Scientist: The target is a bacterial thioredoxin domain protein. The site spans a strand, a helix and neighbouring loops, and the binder is an antibody Fv, numbered sequentially along each chain.

Target sequence: MDELKGAAGADEVCVAVLCAAWCRTCDAYAPVLDAVAAEFPGLARRWIDIEDEADLVGDLDVETFPTVLVFDRAAVRFCGPLTPQPETLRRVLRAALDDPRPARALAPEVAELAGRLRDEVFA

Starting Fv: VH: QVQLVQSGAEVKKPGASVKVSCKASGYTFTSYYMHWVRQAPGQGLEWMGYINPSDGETSYHQNFKDRVTMTRDTSISTAYMELSRLRSDDTAVYYCARDLSFGGIHAGMDIWGQGTTVTVSS VL: DIVMSQSPSSLSASVGDRVTITCKSSQSIQEDQFGFNLLAWYQQKPGKSPKLLIYWADQLKSGVPDRFSGSGSGTDFTLTISSLQPEDFATYYCQQNYDGFTFGQGTKLEIK

Modelled complex:
């Protein structure tokens, strides 16, 4: 019962998913995000259509969909492409919460997007 | 569109050197490591090494470290592989391939050049 | 080097068959931060460059048909094609990304 409270810090973190409307894999990912994120009370989530929200995305060139971005108020904890498998996303979120080390070797555009998202999500 | 376009086929004598180019377009060249992989006729894929285009740092497979040099020119988004002291068993198709990684975690080689045939014969 | 051993070296199959190809690494290729197994699968047709199918052992690359799947952990990995199509006849390679970038020797899939 208290497993989700044992994942302390979920309310400090956001999971964003970068997608395009024409991407069928992304269509399959939306219910995966909904189901898995519900297991982490307080976890912010953000679905980003890179074409509809081009100003938010900025210069970031997203070539692989879905791309998952996990970040907190200070750092990006994970950024990478994932297929619509609930267990994979669950594992990534738990690992990011358990080990809050910043992701290494980030493109500057990913860090900039995370910065803009922090203003929106954690304001 | 993302693509890697390699220089044309080469015919060389044993003892010579070859320099293959790989021009990247459609993505930020310095954001992705670049691999070189070769394939002898009828054989499998053999990793030779990579270069980090942002700083020029390289890592070579032990089998090639004494003979291979990988470089790049960021002003024209081009990577180079030079193999010296060629032997007949260096006859192969040479590929450049973009490394896909996230947060320092390698995922695979997601974009490949068309390949450059190098033939070494006396 | 981490040695990657594929089996079988070749196989013949018919359209519609379920096909499995195995790949074994000489040591664990599981990274310790997120638990990803750093194994990729590639398809190569004659005269063409390899095409990435699967990354991190079980993540399907965008645009690859869902009849392709990957599984396994640690040292033992499998590529599965659930219902073989005419365009799937090719050579398949596994490749580890954990320490160096070594390929398996390949598996040639031929039409029966």
């Amino acid at each position: 019962m208290d497993e989700l409270k044992g994942a302390a810090g979920a309310d400090e973190v956001c999971v964003a998913v970068l997608c395009a409307a024409w991407c069928r894999t992304c269509d399959a990912y939306a219910p995966v995000l909904d189901a898995v994120a519900a297991e982490f009370p307080g976890l912010a989530r953000r679905w980003i259509d890179i074409e509809d929200e081009a100003d938010l995305v900025g210069d970031l060139d997203v070539e692989t969909f879905p791309t998952v971005l996990v970040f907190d108020r200070a750092a990006v904890r994970f950024c990478g492409p994932l297929t619509p498998q609930p267990e994979t996303l669950r594992r990534v979120l738990r690992a990011a919460l358990d080990d809050p080390r910043p992701a290494r070797a980030l493109a500057p555009e990913v860090a900039e997007l995370a910065g803009r998202l922090r203003d929106e999500v954690f304001a | 569109q993302v693509q890697l376009v390699q220089s044309g086929a080469e015919v060389k004598k044993p003892g010579a050197s070859v320099k293959v180019s790989c021009k990247a377009s459609g993505y930020t060249f310095t954001s992705y490591y670049m691999h070189w992989v070769r394939q002898a006729p009828g054989q499998g894929l053999e990793w030779m090494g990579y270069i980090n285009p942002s700083d020029g740092e390289t890592s070579y497979h032990q089998n090639f470290k004494d003979r291979v040099t990988m470089t790049r020119d960021t002003s024209i988004s081009t990577a180079y592989m030079e193999l010296s002291r060629l032997r007949s068993d260096d006859t192969a198709v040479y590929y450049c391939a973009r490394d896909l990684s996230f947060g320092g975690i390698h995922a695979g080689m997601d974009i490949w050049g068309q390949g450059t045939t190098v033939t070494v014969s006396s | 080097d981490i040695v990657m051993s594929q089996s079988p070296s070749s196989l013949s199959a018919s359209v519609g068959d379920r096909v499995t190809i195995t790949c074994k690494s000489s040591q664990s290729i599981q990274e310790d931060q997120f638990g990803f197994n750093l194994l990729a699968w590639y398809q190569q047709k004659p005269g063409k460059s390899p095409k990435l199918l699967i990354y991190w052992a079980d993540q399907l690359k965008s645009g690859v048909p869902d009849r392709f799947s990957g599984s396994g952990s640690g040292t033992d990995f499998t590529l599965t094609i659930s219902s073989l199509q005419p365009e799937d006849f090719a050579t398949y390679y596994c490749q580890q990304n954990y320490d160096g970038f070594t390929f398996g020797q390949g598996t040639k899939l031929e039409i029966k």

Colleague: Every structure and outcome here is a prediction, with no affinity measurement behind it. Each mutant is compared with the parent, the best design so far.

Scientist: What does heavy R98K/G103W with light W56K/Q59H do?

Colleague: It is predicted to be strongly deleterious, so the parent stays. In the parent, heavy R98 forms a salt bridge with target E63, and heavy G103 grazes target C79, A103 and R104. Light W56 rests on target F78, and light Q59 hydrogen-bonds to target T83, Q85 and T88. The mutant cannot be placed reliably, and no single mutation can be blamed.

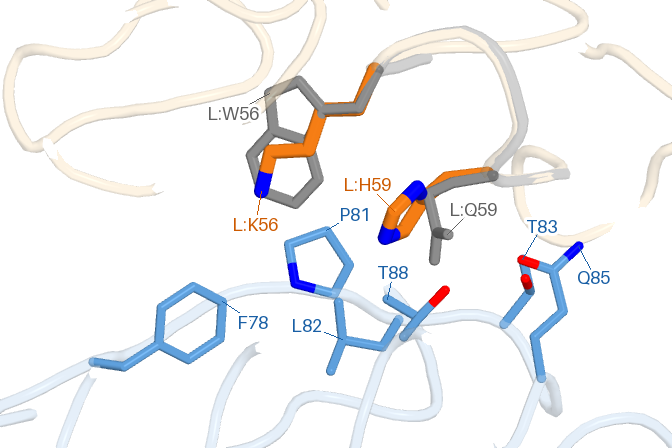
Light Q59H/W56K laid onto the parent's pose near target F78, T83, Q85 and T88, with old side chains gray, new ones orange and target residues blue. Dashes in these pictures mark polar contacts in a single prediction; only those that persist from model to model count as bonds in the text.

Scientist: And light Q33R?

Colleague: This mutant is expected to be a stronger binder and becomes the parent. The glutamine, in CDR-L1, simply lies against target R101. Arginine keeps that contact and adds hydrogen bonds to the backbone of target D99 and R101, plus a salt bridge with D99. These gains apparently outweigh having R101's positive charge nearby.

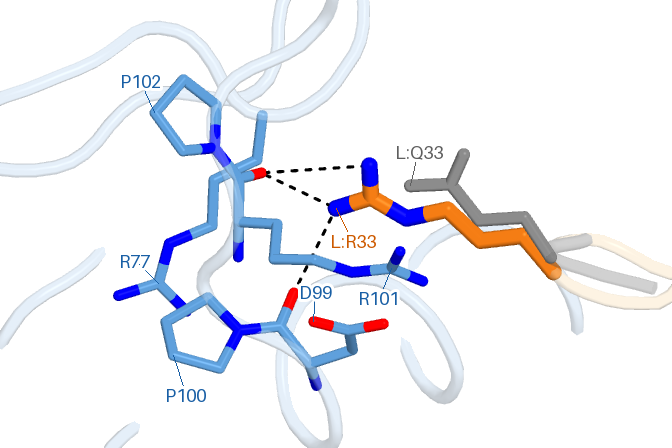
Light Q33R beside target R77, D99 and R101.

Scientist: What about light F34N/Y55R?

Colleague: A much weaker binder is expected, and the pair is dropped. Light F34 nestles against target F78, V92, A95 and A96, while the framework residue light Y55 covers target P81. No dependable complex emerges for the mutant, but polar replacements plausibly suit these nonpolar surfaces poorly.

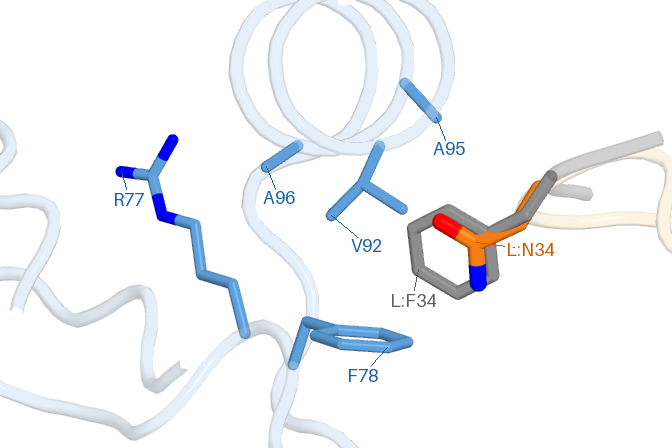
Light F34N with target F78, V92, A95 and A96.

Scientist: How does light F34R/W56L/Q59T/K61T fare?

Colleague: It is predicted to be highly deleterious and is set aside. In the parent's CDR-L2, W56 and K61 only skim the target, while Q59 hydrogen-bonds to target T83. Putting a charge into light F34's hydrophobic site is a likely cost, though four mutations and an uncertain pose leave that unproven.

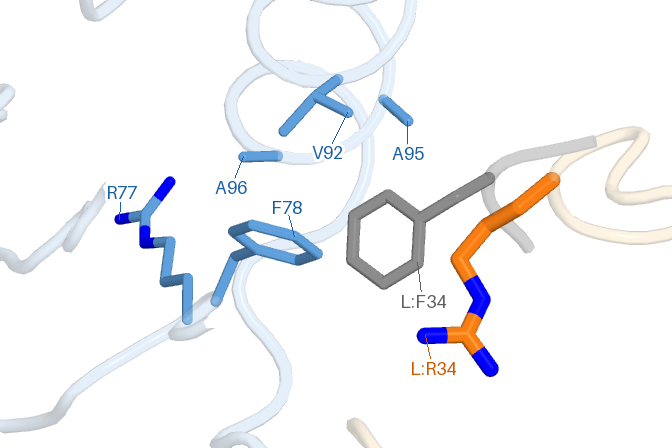
Light F34R superimposed on the parent's pose, near target F78, V92 and A96.

Scientist: What happens with heavy E57D?

Colleague: It is predicted to be neutral, so the parent is unchanged. Neither acid makes a lasting target contact from this CDR-H2 position, which may be why shortening the side chain matters little.

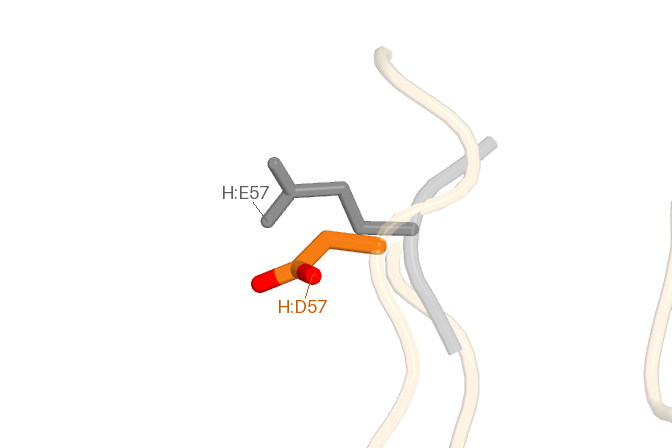
Heavy E57D, with no target residue close enough to draw.

Scientist: And heavy Y33D/S54Y with light Q59T/K61Q?

Colleague: The combination is predicted to be beneficial, and all four mutations carry forward. Neither heavy position steadily touches the target, before or after. Light T59 merely brushes target T83, where glutamine makes hydrogen bonds, and light Q61 gives up a faint contact with target T64. Elsewhere, light F36 leaves target V92, and target E63 loses both its salt bridge with heavy R98 and its closeness to the like-charged heavy D110. Less repulsion might help, but the contacts do not really explain the gain.

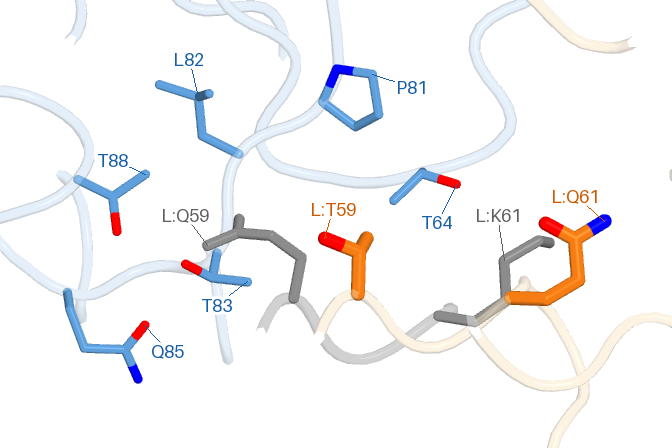
Light Q59T/K61Q near target T64, T83 and Q85.

Scientist: What does heavy F102G with light R33K give?

Colleague: That mutant is expected to be a far weaker binder and is not kept. Heavy F102, in CDR-H3, lies across target G80 and P81, and glycine has no side chain to cover them. Lysine preserves light R33's charge but may not reproduce its hydrogen bonds to the target backbone. Without a trustworthy pose, both explanations remain inferences.

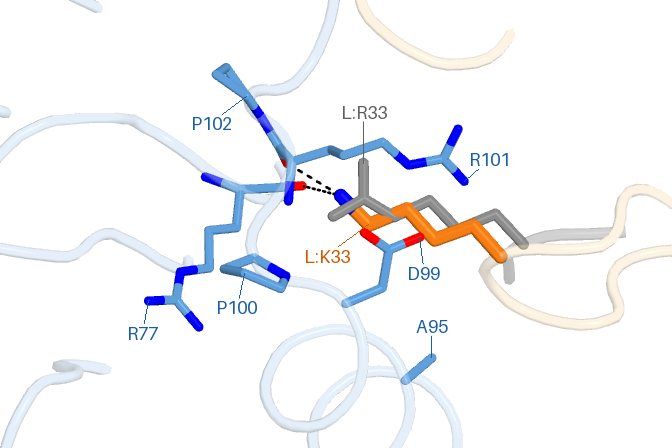
Light R33K next to target D99, P100 and R101.

Scientist: How about heavy F102L/G103W with light G35D/Y55E?

Colleague: These are predicted to be severely deleterious together, so the parent stands. Heavy F102 and light Y55 both contact target P81, and both rings disappear. Bulk also replaces heavy G103 near target C79, and an acid replaces light G35 near target R91. Lost packing or crowding could be responsible, but the mutant's placement is uncertain.

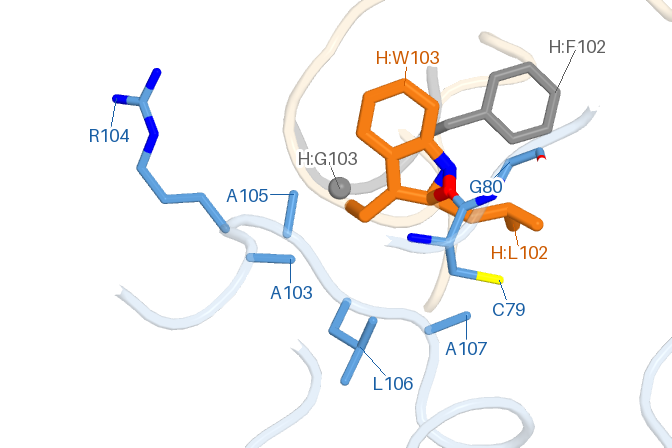
Heavy G103W/F102L by target C79, G80, A103 and R104.

Scientist: And light R33I/Y55F?

Colleague: It is expected to be a much weaker binder and is discarded. Phenylalanine at light 55 still sits against target P81. Isoleucine at light 33, however, loses the hydrogen bonds to target D99 and R101 and only grazes target A95. That makes R33I the likelier cause, although it is not isolated.

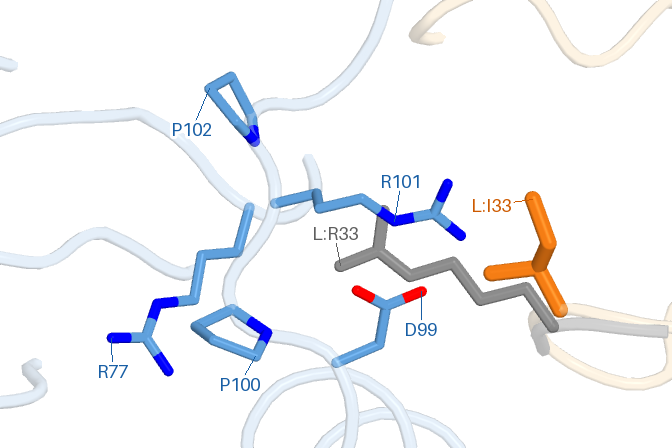
Light R33I alongside target R77, D99 and R101.

Scientist: What comes of light F34I/F36Y?

Colleague: The pair is predicted to be strongly deleterious, and neither is retained. In the parent, both phenylalanines meet target F78, with light F36 also reaching target L82. The mutant has no reliable pose. Branched isoleucine may cover less surface, and tyrosine may bring a hydroxyl into nonpolar surroundings.

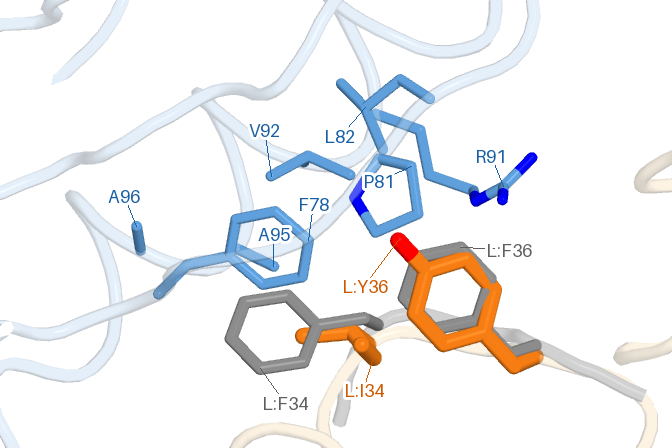
Light F34I/F36Y overlaid on the parent's pose, with target F78, L82 and V92.

Scientist: What about heavy E57D/G103S?

Colleague: A stronger binder is expected, and this becomes the parent. Where glycine barely reaches the target, heavy S103 hydrogen-bonds to the backbone of target C79. Heavy D57 still has no steady contact, and E57D alone is predicted to be neutral in an earlier parent. The serine therefore probably supplies the gain, its small hydroxyl suiting an accessible stretch of strand backbone.

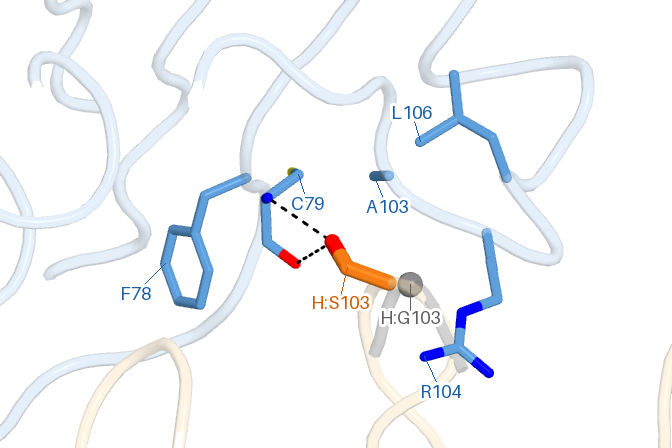
Heavy G103S near target F78, C79 and R104.

Scientist: What if light R33Q restores the glutamine?

Colleague: The reversion is predicted to be highly deleterious, so arginine stays. Glutamine still leans on target R101 but loses the backbone hydrogen bonds and the salt bridge with target D99. This single mutation supports the idea that arginine's reach and charged tip matter beyond packing alone.

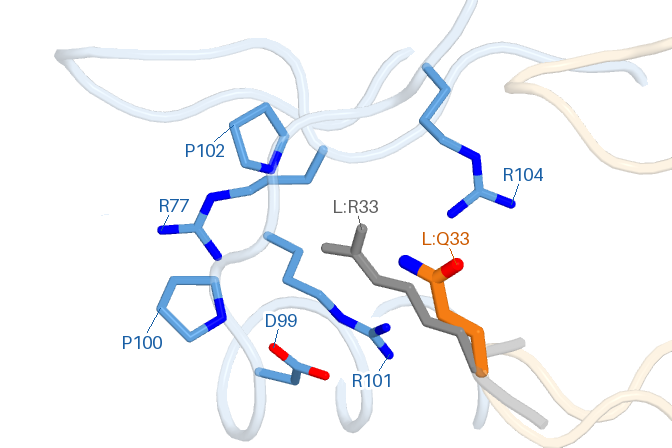
Light R33Q with target D99, R101 and P102.

Scientist: And heavy S103I/G104W?

Colleague: This mutant is expected to be a far weaker binder, and the parent remains. Isoleucine lacks the hydroxyl that serine offers target C79. Heavy G104 makes a backbone-to-backbone hydrogen bond with target R104, a close approach that tryptophan could obstruct. No convincing complex is available to separate those effects.

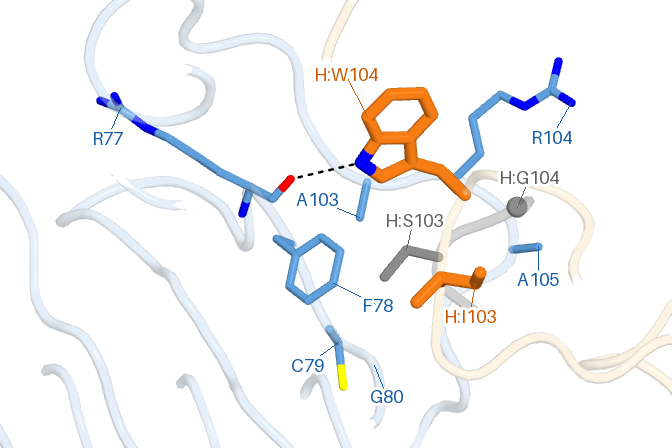
Heavy S103I/G104W beside target C79, A103 and R104.

Scientist: How does light F34I/T59M do?

Colleague: It is predicted to be strongly deleterious and is not adopted. Light M59 gains packing against target P81, L82 and T83. Light I34 keeps target F78 and V92 but loses A95, A96 and its backbone hydrogen bond to R91. Neighbouring light R33 also trades its hydrogen bonds to target D99 and R101 for one to the backbone of target R77. The disturbance to CDR-L1 seems to outweigh anything methionine adds.

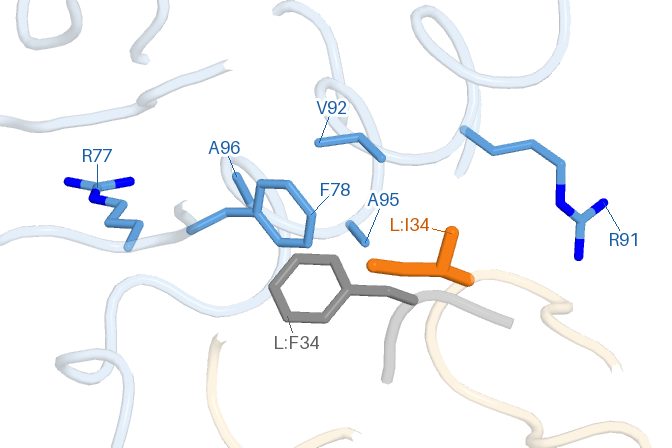
Light F34I among target F78, R91, V92, A95 and A96.

Scientist: Which design is best overall?

Colleague: The one carrying heavy Y33D/S54Y/E57D/G103S and light Q33R/Q59T/K61Q. It is expected to be a much stronger binder than the starting Fv, and its interface is modelled with confidence.

Final Fv: VH: QVQLVQSGAEVKKPGASVKVSCKASGYTFTSYDMHWVRQAPGQGLEWMGYINPYDGDTSYHQNFKDRVTMTRDTSISTAYMELSRLRSDDTAVYYCARDLSFSGIHAGMDIWGQGTTVTVSS VL: DIVMSQSPSSLSASVGDRVTITCKSSQSIQEDRFGFNLLAWYQQKPGKSPKLLIYWADTLQSGVPDRFSGSGSGTDFTLTISSLQPEDFATYYCQQNYDGFTFGQGTKLEIK

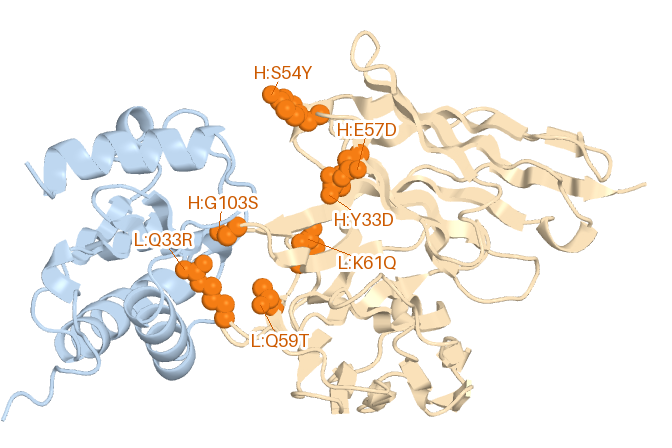
The whole final complex, with the target pale blue, the binder pale orange and side chains that differ from the start as orange spheres.

Scientist: So what does this target want from a binder?

Colleague: The predictions favor aromatic cover for its nonpolar surface: light F34 over target F78, V92, A95 and A96, light F36 over target F78 and L82, and heavy F102 with light Y55 and W56 around target P81. These rings are only ever mutated in combinations, so their individual worth is inferred.

They also favor hydrogen bonds to the target's backbone. That means arginine at light 33 for target D99 and R101, a small serine at heavy 103 for target C79, and probably glycine at heavy 104 for target R104. They argue against replacing that arginine, putting bulk at heavy 103 or 104, or exchanging the rings for smaller or charged side chains.